# Mutating a minibinder against a DUF1064 protein

Target, a DUF1064 domain-containing protein from Candidatus Uhrbacteria: MAQAIEIDQPGDEVDWSGIKLVSTPVGKRPDLSFNEVSYASLGELRVAQLLTKQRIPFVPDVRTSWQPLGGDREFVYVPDFIFVGKAYFWIGDGSLEPIHGLELKQRCSDGQYPKIGLKKITDLLRYRGIRIRLVDEMAARKMAYLPLYSIQ

Starting minibinder, 88 residues: NEFPELDKEIEEAKEKVRNGELTKLQVIKRFPELHDKFLEIAEEKGLDPDEYYDDFLEKLHEVRDLFIKGKKEYKKNGGDPKYAAFKD

The two are predicted to dock like this:
């Protein structure tokens, strides 16, 4: 065979420069606490519990930032969850998507995510190679497991 | 034991990991396959998967832990070719 299919390697082009993997929580609900960390919603609390149970190390509310080429303005985004290592999301068609974190959003009644706020996710990917996967808030509240797998 | 067929596959995966026959990505790809089989078997037997999920996860963690052990041995042995599957 002259050519083999290359295995997709997540994060080879990821730029973590200037990003500290520490939590910077703001506006959290003290009644939604787990392992001494407060979360903003029931879905976030449930995801934190599932990630811990599934032994997927994470840091909540990591401040990320980027500066577009030719600009002098820094843009900031705080994803709900950043993974400490590589994690792989099972798409359900026999393939794995390498991801670096999760963001919970409530889907609209038509089943789509609101367009506002999605730009931060696409910009973080564009400027840093950091891939954030959306999780529906209402689905997260009912999940028994996340289709995520990791070996650190 | 409600999942003997799955237990057999998990023990086979453990043995392959012990023998250095699986890379990190190959181990990771097996987890969703085992997960799908767990769900399929539960459905066939009329079992609630939520009642067995913690036990299933612990078995997956055993495979994961064996790979992590092999990775530590690879680093300790300075990249011995016998352990090359654990490089990542």
């Amino acid at each position: 065979m002259a050519q083999a299919i290359e295995i997709d390697q997540p994060g080879d082009e990821v730029d973590w420069s200037g990003i500290k993997l520490v939590s910077t929580p703001v506006g959290k609900r003290p009644d939604l606490s787990f392992n001494e960390v407060s979360y903003a919603s029931l879905g976030e609390l449930r995801v934190a519990q599932l990630l811990t149970k599934q032994r997927i190390p994470f840091v909540p509310d990591v401040r990320t930032s980027w500066q577009p080429l030719g600009g002098d303005r820094e843009f900031v985004y705080v994803p709900d969850f950043i993974f400490v290592g590589k994690a792989y999301f099972w798409i359900g068609d026999g393939s794995l998507e390498p991801i670096h974190g999760l963001e919970l959003k409530q889907r609209c009644s038509d089943g789509q995510y609101p367009k506002i706020g999605l730009k931060k996710i696409t910009d973080l990917l564009r400027y840093r190679g950091i891939r954030i996967r959306l999780v529906d808030e209402m689905a997260a509240r009912k999940m028994a497991y996340l289709p995520l797998y990791s070996i650190q | 034991n409600e999942f003997p067929e799955l237990d057999k596959e998990i023990e086979e995966a453990k043995e392959k990991v012990r023998n250095g026959e699986l890379t990190k990505l190959q181990v990771i790809k097996r987890f969703p396959e085992l997960h799908d089989k767990f769900l399929e078997i539960a459905e066939e037997k009329g079992l609630d998967p939520d009642e067995y999920y913690d036990d299933f996860l612990e078995k997956l963690h055993e495979v994961r832990d064996l790979f992590i052990k092999g990775k530590k041995e690879y680093k300790k042995n300075g990249g011995d070719p016998k352990y090359a599957a654990f490089k990542d």

The site combines target strand residues Y88 and W90, loop residues Y145, Y149 and I151, and a polar patch of K53, Q54 and R55. The binder's helix 2 lies against the aromatic residues and I151, while helix 3 faces the polar patch and also reaches Y145 and I151.

All structures and binding changes here are computed, and none was confirmed by measurement. Each trial mutates the parent, meaning the best design so far.

## Trial 1: D65→E

Q: Binder D65, in helix 3, forms a salt bridge with target R55. Does D65→E leave predicted binding unchanged?

A: No, predicted binding rises sharply. E65 keeps no steady target contact, but binder R64 no longer sits close to the like-charged R55. Relief of that repulsion may outweigh the lost bridge. This variant becomes the parent.

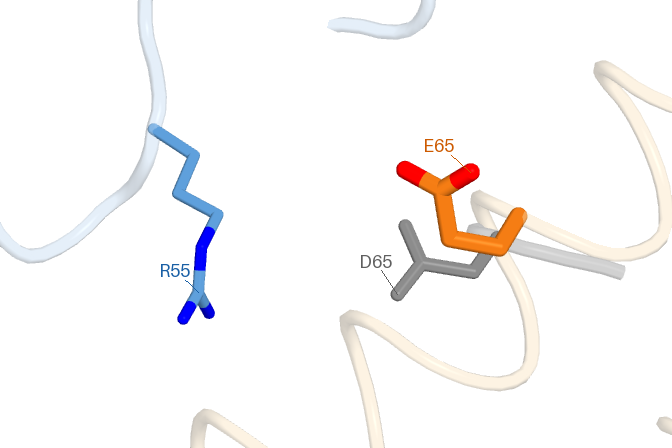
D65→E near target R55, with the old side chain gray, the new one orange and target residues blue. Throughout, dashed lines are the polar contacts of just the one model drawn; only those that persist from model to model count as bonds in the text.

## Trial 2: F31→M and L57→M

Q: Binder F31, in helix 2, rests against target Y149 and I151, and L57, in helix 3, against target K53. With methionine at both, is modelled binding up, down or flat?

A: Far down, with no reliable placement on the target. Flexible methionines may fit less snugly than a ring and a branched chain, though neither mutation is tested alone. The parent stays.

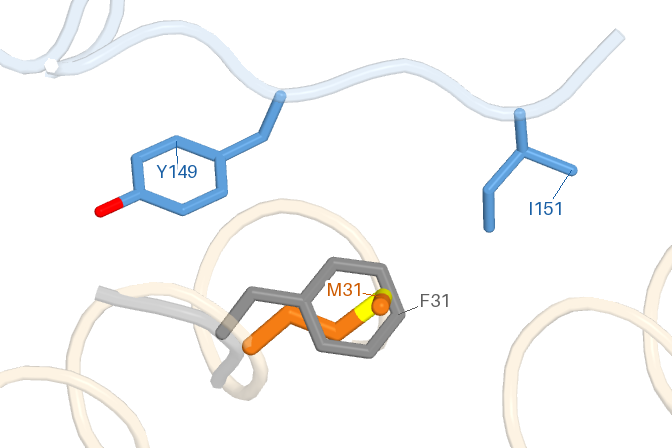
F31→M laid onto the parent's pose, with target Y149 and I151.

## Trial 3: E58→D and R64→E

Q: In helix 3, binder E58 pairs with target R55, while R64 hydrogen-bonds to the target's S150 backbone and touches I151. Is this variant predicted to gain or lose affinity?

A: It loses predicted affinity and is set aside. D58 still pairs with R55, and E64 bridges to target K86 while contacting S150 and I151. However, the binder shifts. Helix 3 gains contacts around target K53, while helix 2 loses its hydrogen bonds to target I151 and Y149 and its L25 contact with target Y88. The exchange seems to cost more than it returns.

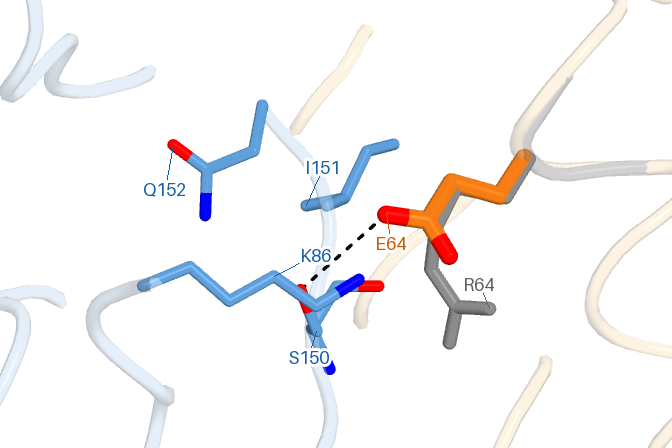
R64→E with target K86, S150, I151 and Q152, the old binder laid onto the new pose.

## Trial 4: Y53→H

Q: Binder Y53, in helix 3, leans on target K53. How does Y53→H compare with the parent?

A: It probably outperforms the parent in predicted binding. H53 lies against target Y145 instead, where a smaller ring may settle more comfortably. The mutation is carried forward.

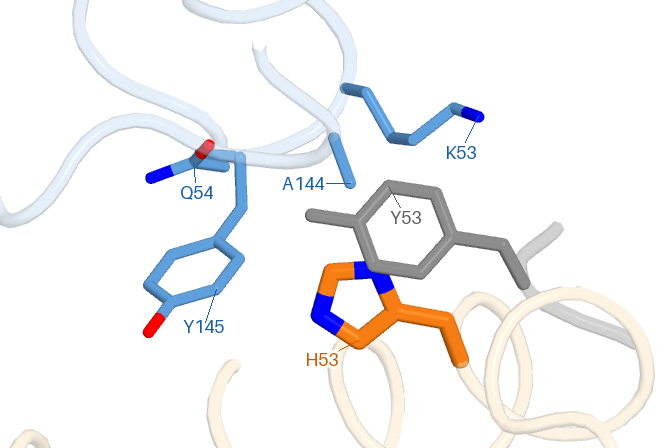
Y53→H with target K53, Q54, A144 and Y145.

## Trial 5: I28→L and H35→K

Q: In helix 2, binder I28 nestles among target Y88, Y149 and I151. Binder H35 touches target Y145 and Y149 and hydrogen-bonds to the latter. Do these mutations enhance predicted binding?

A: No, it is greatly diminished, and no dependable complex emerges. Leucine branches differently and lysine has no ring, so either could spoil the fit against the tyrosines. Neither is kept.

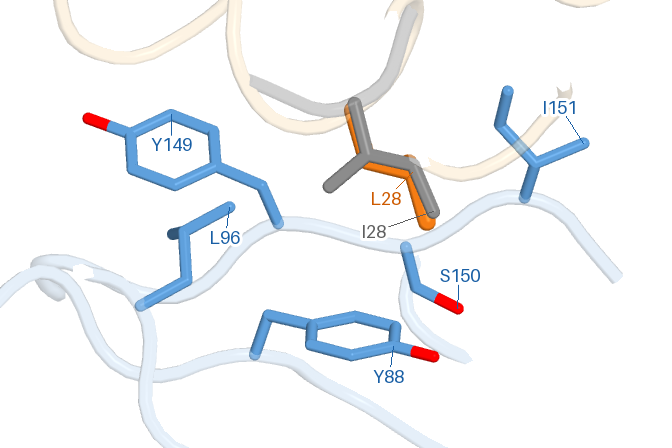
I28→L laid onto the parent's pose, with target Y88, L96, Y149, S150 and I151.

## Trial 6: H53→Q and D54→E

Q: In helix 3, binder H53 meets target Y145, and binder D54 forms a salt bridge with target K53. Does this pair of mutations leave predicted binding unchanged?

A: No, predicted binding goes down. Binder Q53 hydrogen-bonds to the target's A144 backbone, while E54 holds no lasting contact. That bond apparently cannot replace both the ring packing and the salt bridge. The parent stands.

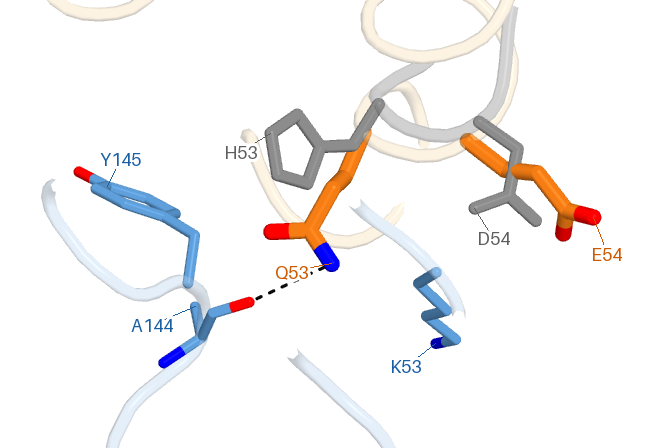
H53→Q and D54→E with target K53, A144 and Y145.

## Trial 7: L25→W and F31→R

Q: In helix 2, binder L25 touches target I7 and Y88, and F31 touches target Y149 and I151. Does this variant send modelled binding up, down or leave it flat?

A: Steeply down, with no trustworthy pose. Tryptophan may be too bulky, or arginine's charge may be unwelcome against a largely nonpolar surface. Both are dropped.

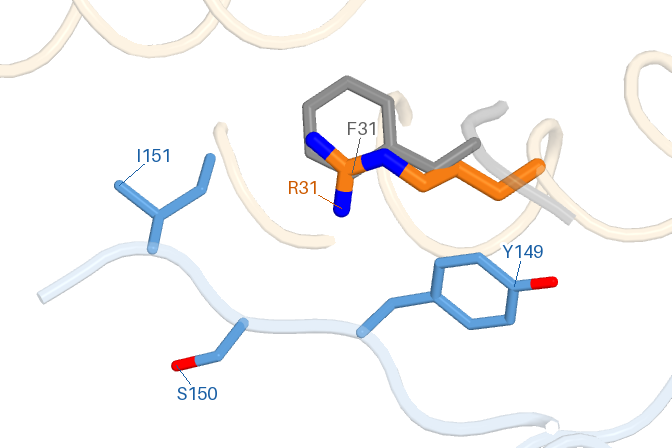
F31→R laid onto the parent's pose, with target Y149, S150 and I151.

## Trial 8: L25→Q

Q: Binder L25 sits against target I7 and Y88. Should L25→Q alone gain or lose affinity in the model?

A: It loses a great deal of predicted affinity and is discarded. Q25 makes no stable contact. Binder K24 loses its backbone hydrogen bond with target I151, V27 leaves I151, and I28 leaves target Y149, while binder I68 picks up target Q152. A well-fitting nonpolar group here seems to hold this stretch of helix 2 in place.

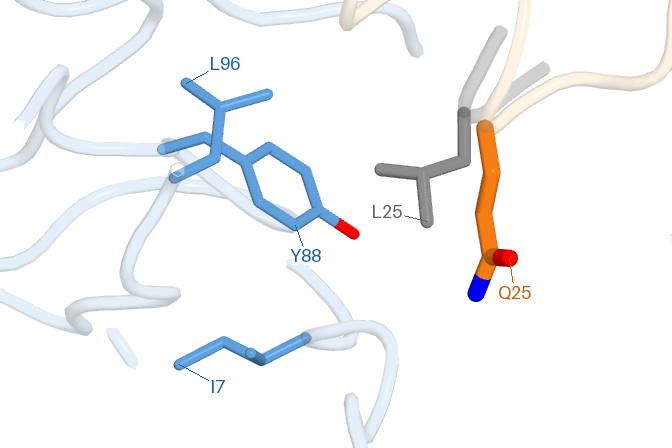
L25→Q with target I7, Y88 and L96.

## Trial 9: H35→M

Q: Binder H35 lies against target Y145 and Y149, hydrogen-bonding to Y149. How does H35→M fare against the parent?

A: It probably underperforms by a wide margin in predicted binding. M35 keeps Y145 but loses Y149, as does binder I28. New contacts, binder L25 with target E6 and binder D54 packing against target K53, do not make up for it. Histidine likely suits this spot because its ring both packs and hydrogen-bonds. H35 stays.

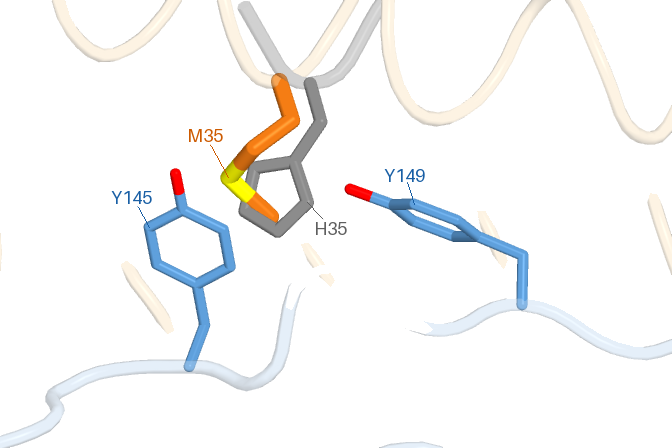
H35→M with target Y145 and Y149.

## Trial 10: F67→L

Q: Binder F67, in helix 3, rests on target I151. Is predicted binding enhanced by F67→L?

A: No, it is severely diminished, and the binder finds no convincing position. Leucine is still hydrophobic, but may lack the reach or flat face to cover I151. The parent is retained.

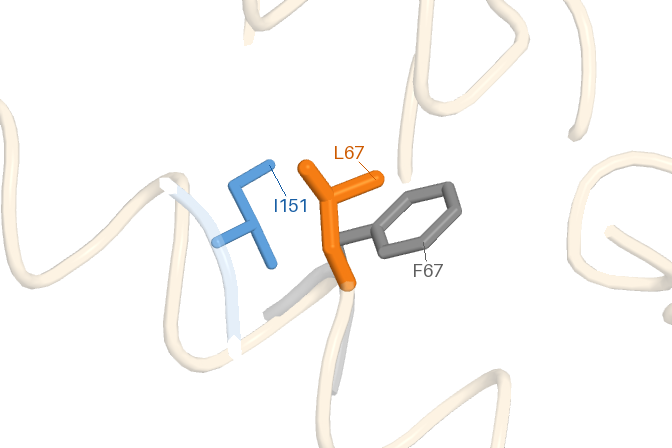
F67→L laid onto the parent's pose, with target I151.

## Trial 11: D36→L and E58→K

Q: Binder D36, in helix 2, hydrogen-bonds to target W90, and E58, in helix 3, pairs with target R55. Do these mutations leave predicted binding unchanged?

A: No, predicted binding falls heavily, and the pose becomes uncertain. Leucine's side chain cannot hydrogen-bond, and lysine would put a positive charge beside R55. Either could be responsible, and neither is kept.

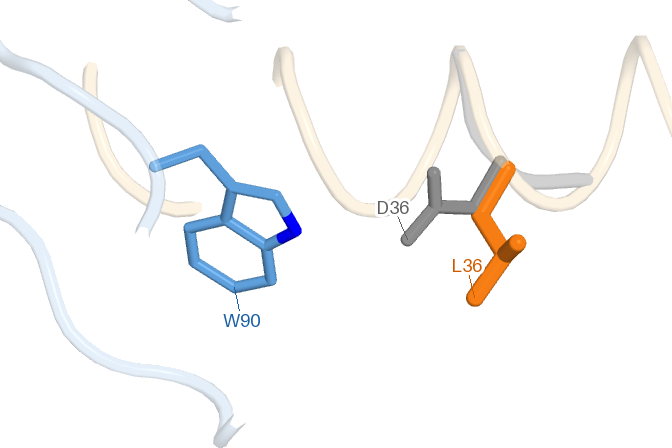
D36→L laid onto the parent's pose, with target W90.

## Trial 12: F67→Y

Q: Binder F67 covers target I151. With F67→Y, is modelled binding up, down or flat?

A: About flat. Y67 also rests on I151, and its hydroxyl adds no evident contact. Taken with F67→L, this suggests that the aromatic ring is what matters. The parent keeps F67.

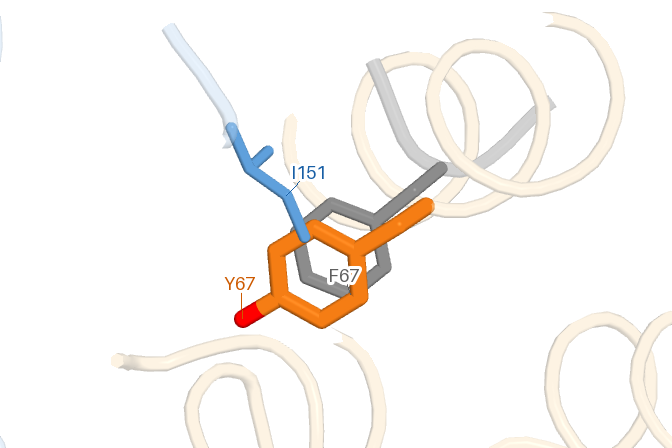
F67→Y with target I151.

## Trial 13: P32→M and H61→R

Q: Binder P32, in helix 2, tucks against target W90 and Y149. Binder H61, in helix 3, touches and hydrogen-bonds to target R55. Is a gain or loss of affinity expected?

A: A large loss is expected, with no credible bound arrangement. Methionine may crowd the space that compact proline fills, and arginine may repel R55. The pairing leaves their shares unclear, and the parent stays.

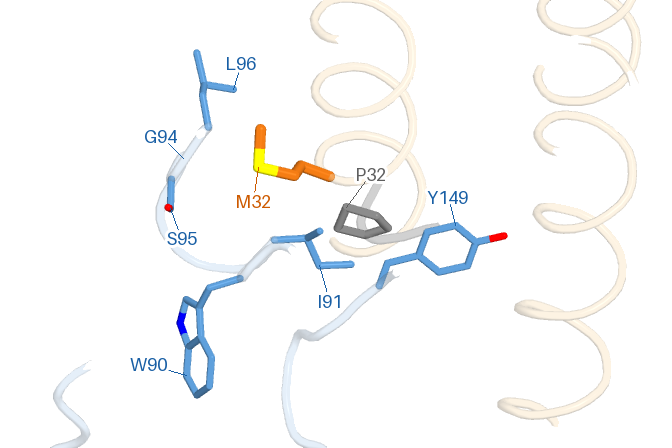
P32→M with target W90, I91, G94, S95, L96 and Y149.

## Trial 14: A13→V and L39→Y

Q: Binder A13, in helix 1, has no steady target contact, while L39, in helix 2, touches target Y145. How does this variant measure up to the parent?

A: It probably outperforms the parent in predicted binding, and both mutations are carried forward. V13 still has no regular contact with the target, and Y39 keeps Y145. A broader ring may pack better there, but valine could also help within the binder, so neither gets sole credit.

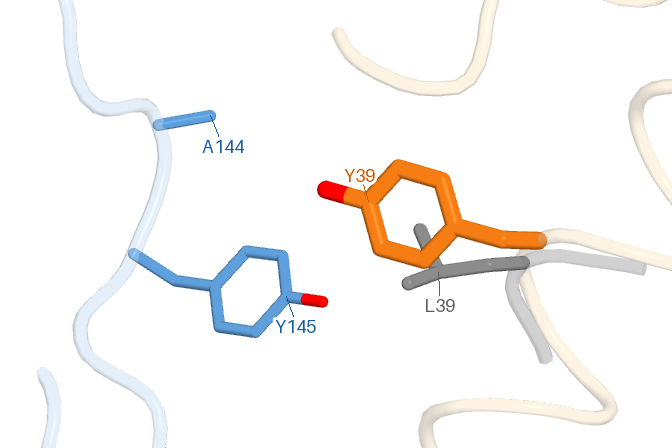
L39→Y with target A144 and Y145.

## Trial 15: Q26→V and I28→F

Q: In helix 2, binder Q26 makes no lasting target contact, while I28 fits among target Y88, Y149, S150 and I151. Does this variant enhance predicted binding?

A: No, it is much diminished, and no pose can be trusted. Phenylalanine may overfill the hollow that isoleucine occupies, although an effect of V26 cannot be excluded. Both are rejected.

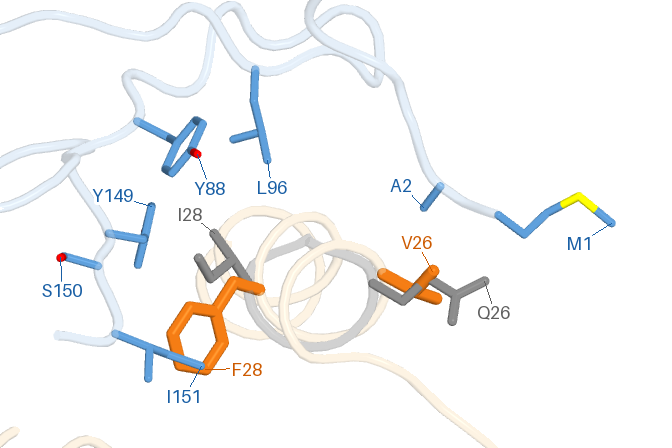
I28→F and Q26→V laid onto the parent's pose, with target M1, A2, Y88, L96, Y149, S150 and I151.

## Trial 16: H61→K

Q: Binder H61 lies against target R55 and hydrogen-bonds to it. Does H61→K leave predicted binding unchanged?

A: No, predicted binding drops sharply, and the binder cannot be placed reliably. Histidine is usually neutral and can accept a hydrogen bond from arginine, whereas lysine, like the arginine in trial 13, brings a positive charge that likely repels R55. H61 stays.

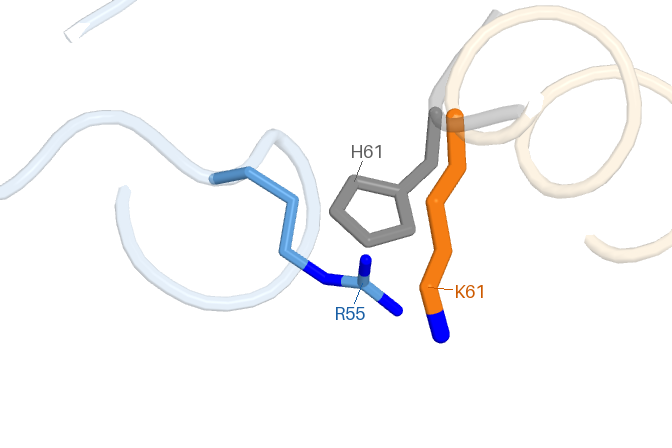
H61→K laid onto the parent's pose, with target R55.

## The final design

The best design overall comes from trial 14 and carries A13→V, L39→Y, Y53→H and D65→E. Its modelled interface is confident, and it is predicted to bind far better than the starting design.

Final sequence: NEFPELDKEIEEVKEKVRNGELTKLQVIKRFPELHDKFYEIAEEKGLDPDEYHDDFLEKLHEVRELFIKGKKEYKKNGGDPKYAAFKD

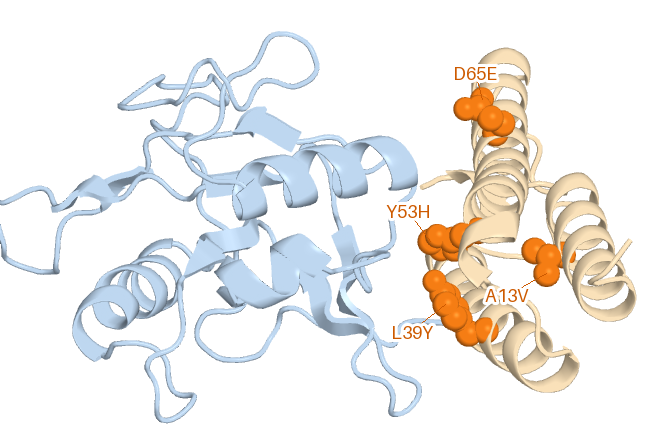
The final complex, with the target pale blue, the binder pale orange and side chains that differ from the start as orange spheres.

## What this target wants

The predictions favor closely fitted side chains on the target's aromatic and nonpolar surface. Binder L25 meets target Y88, H35 packs and hydrogen-bonds at target Y149, and an aromatic ring at binder position 67 covers target I151. Single mutations support each of these. Binder I28, F31 and P32 fill out this surface and seem worth keeping, though they are only mutated in pairs. Beside target Y145, the predictions favor binder H53 and, less certainly, Y39.

At the polar patch, the favored arrangement pairs binder D54 with target K53, and binder E58 and H61 with target R55. Glutamate is preferred to aspartate at binder position 65, even without a salt bridge.

The predictions argue against positive charge near target R55, glutamine at binder position 25, and giving up the rings at 35 or 67. They also caution against salt bridges gained at the expense of helix 2's contacts.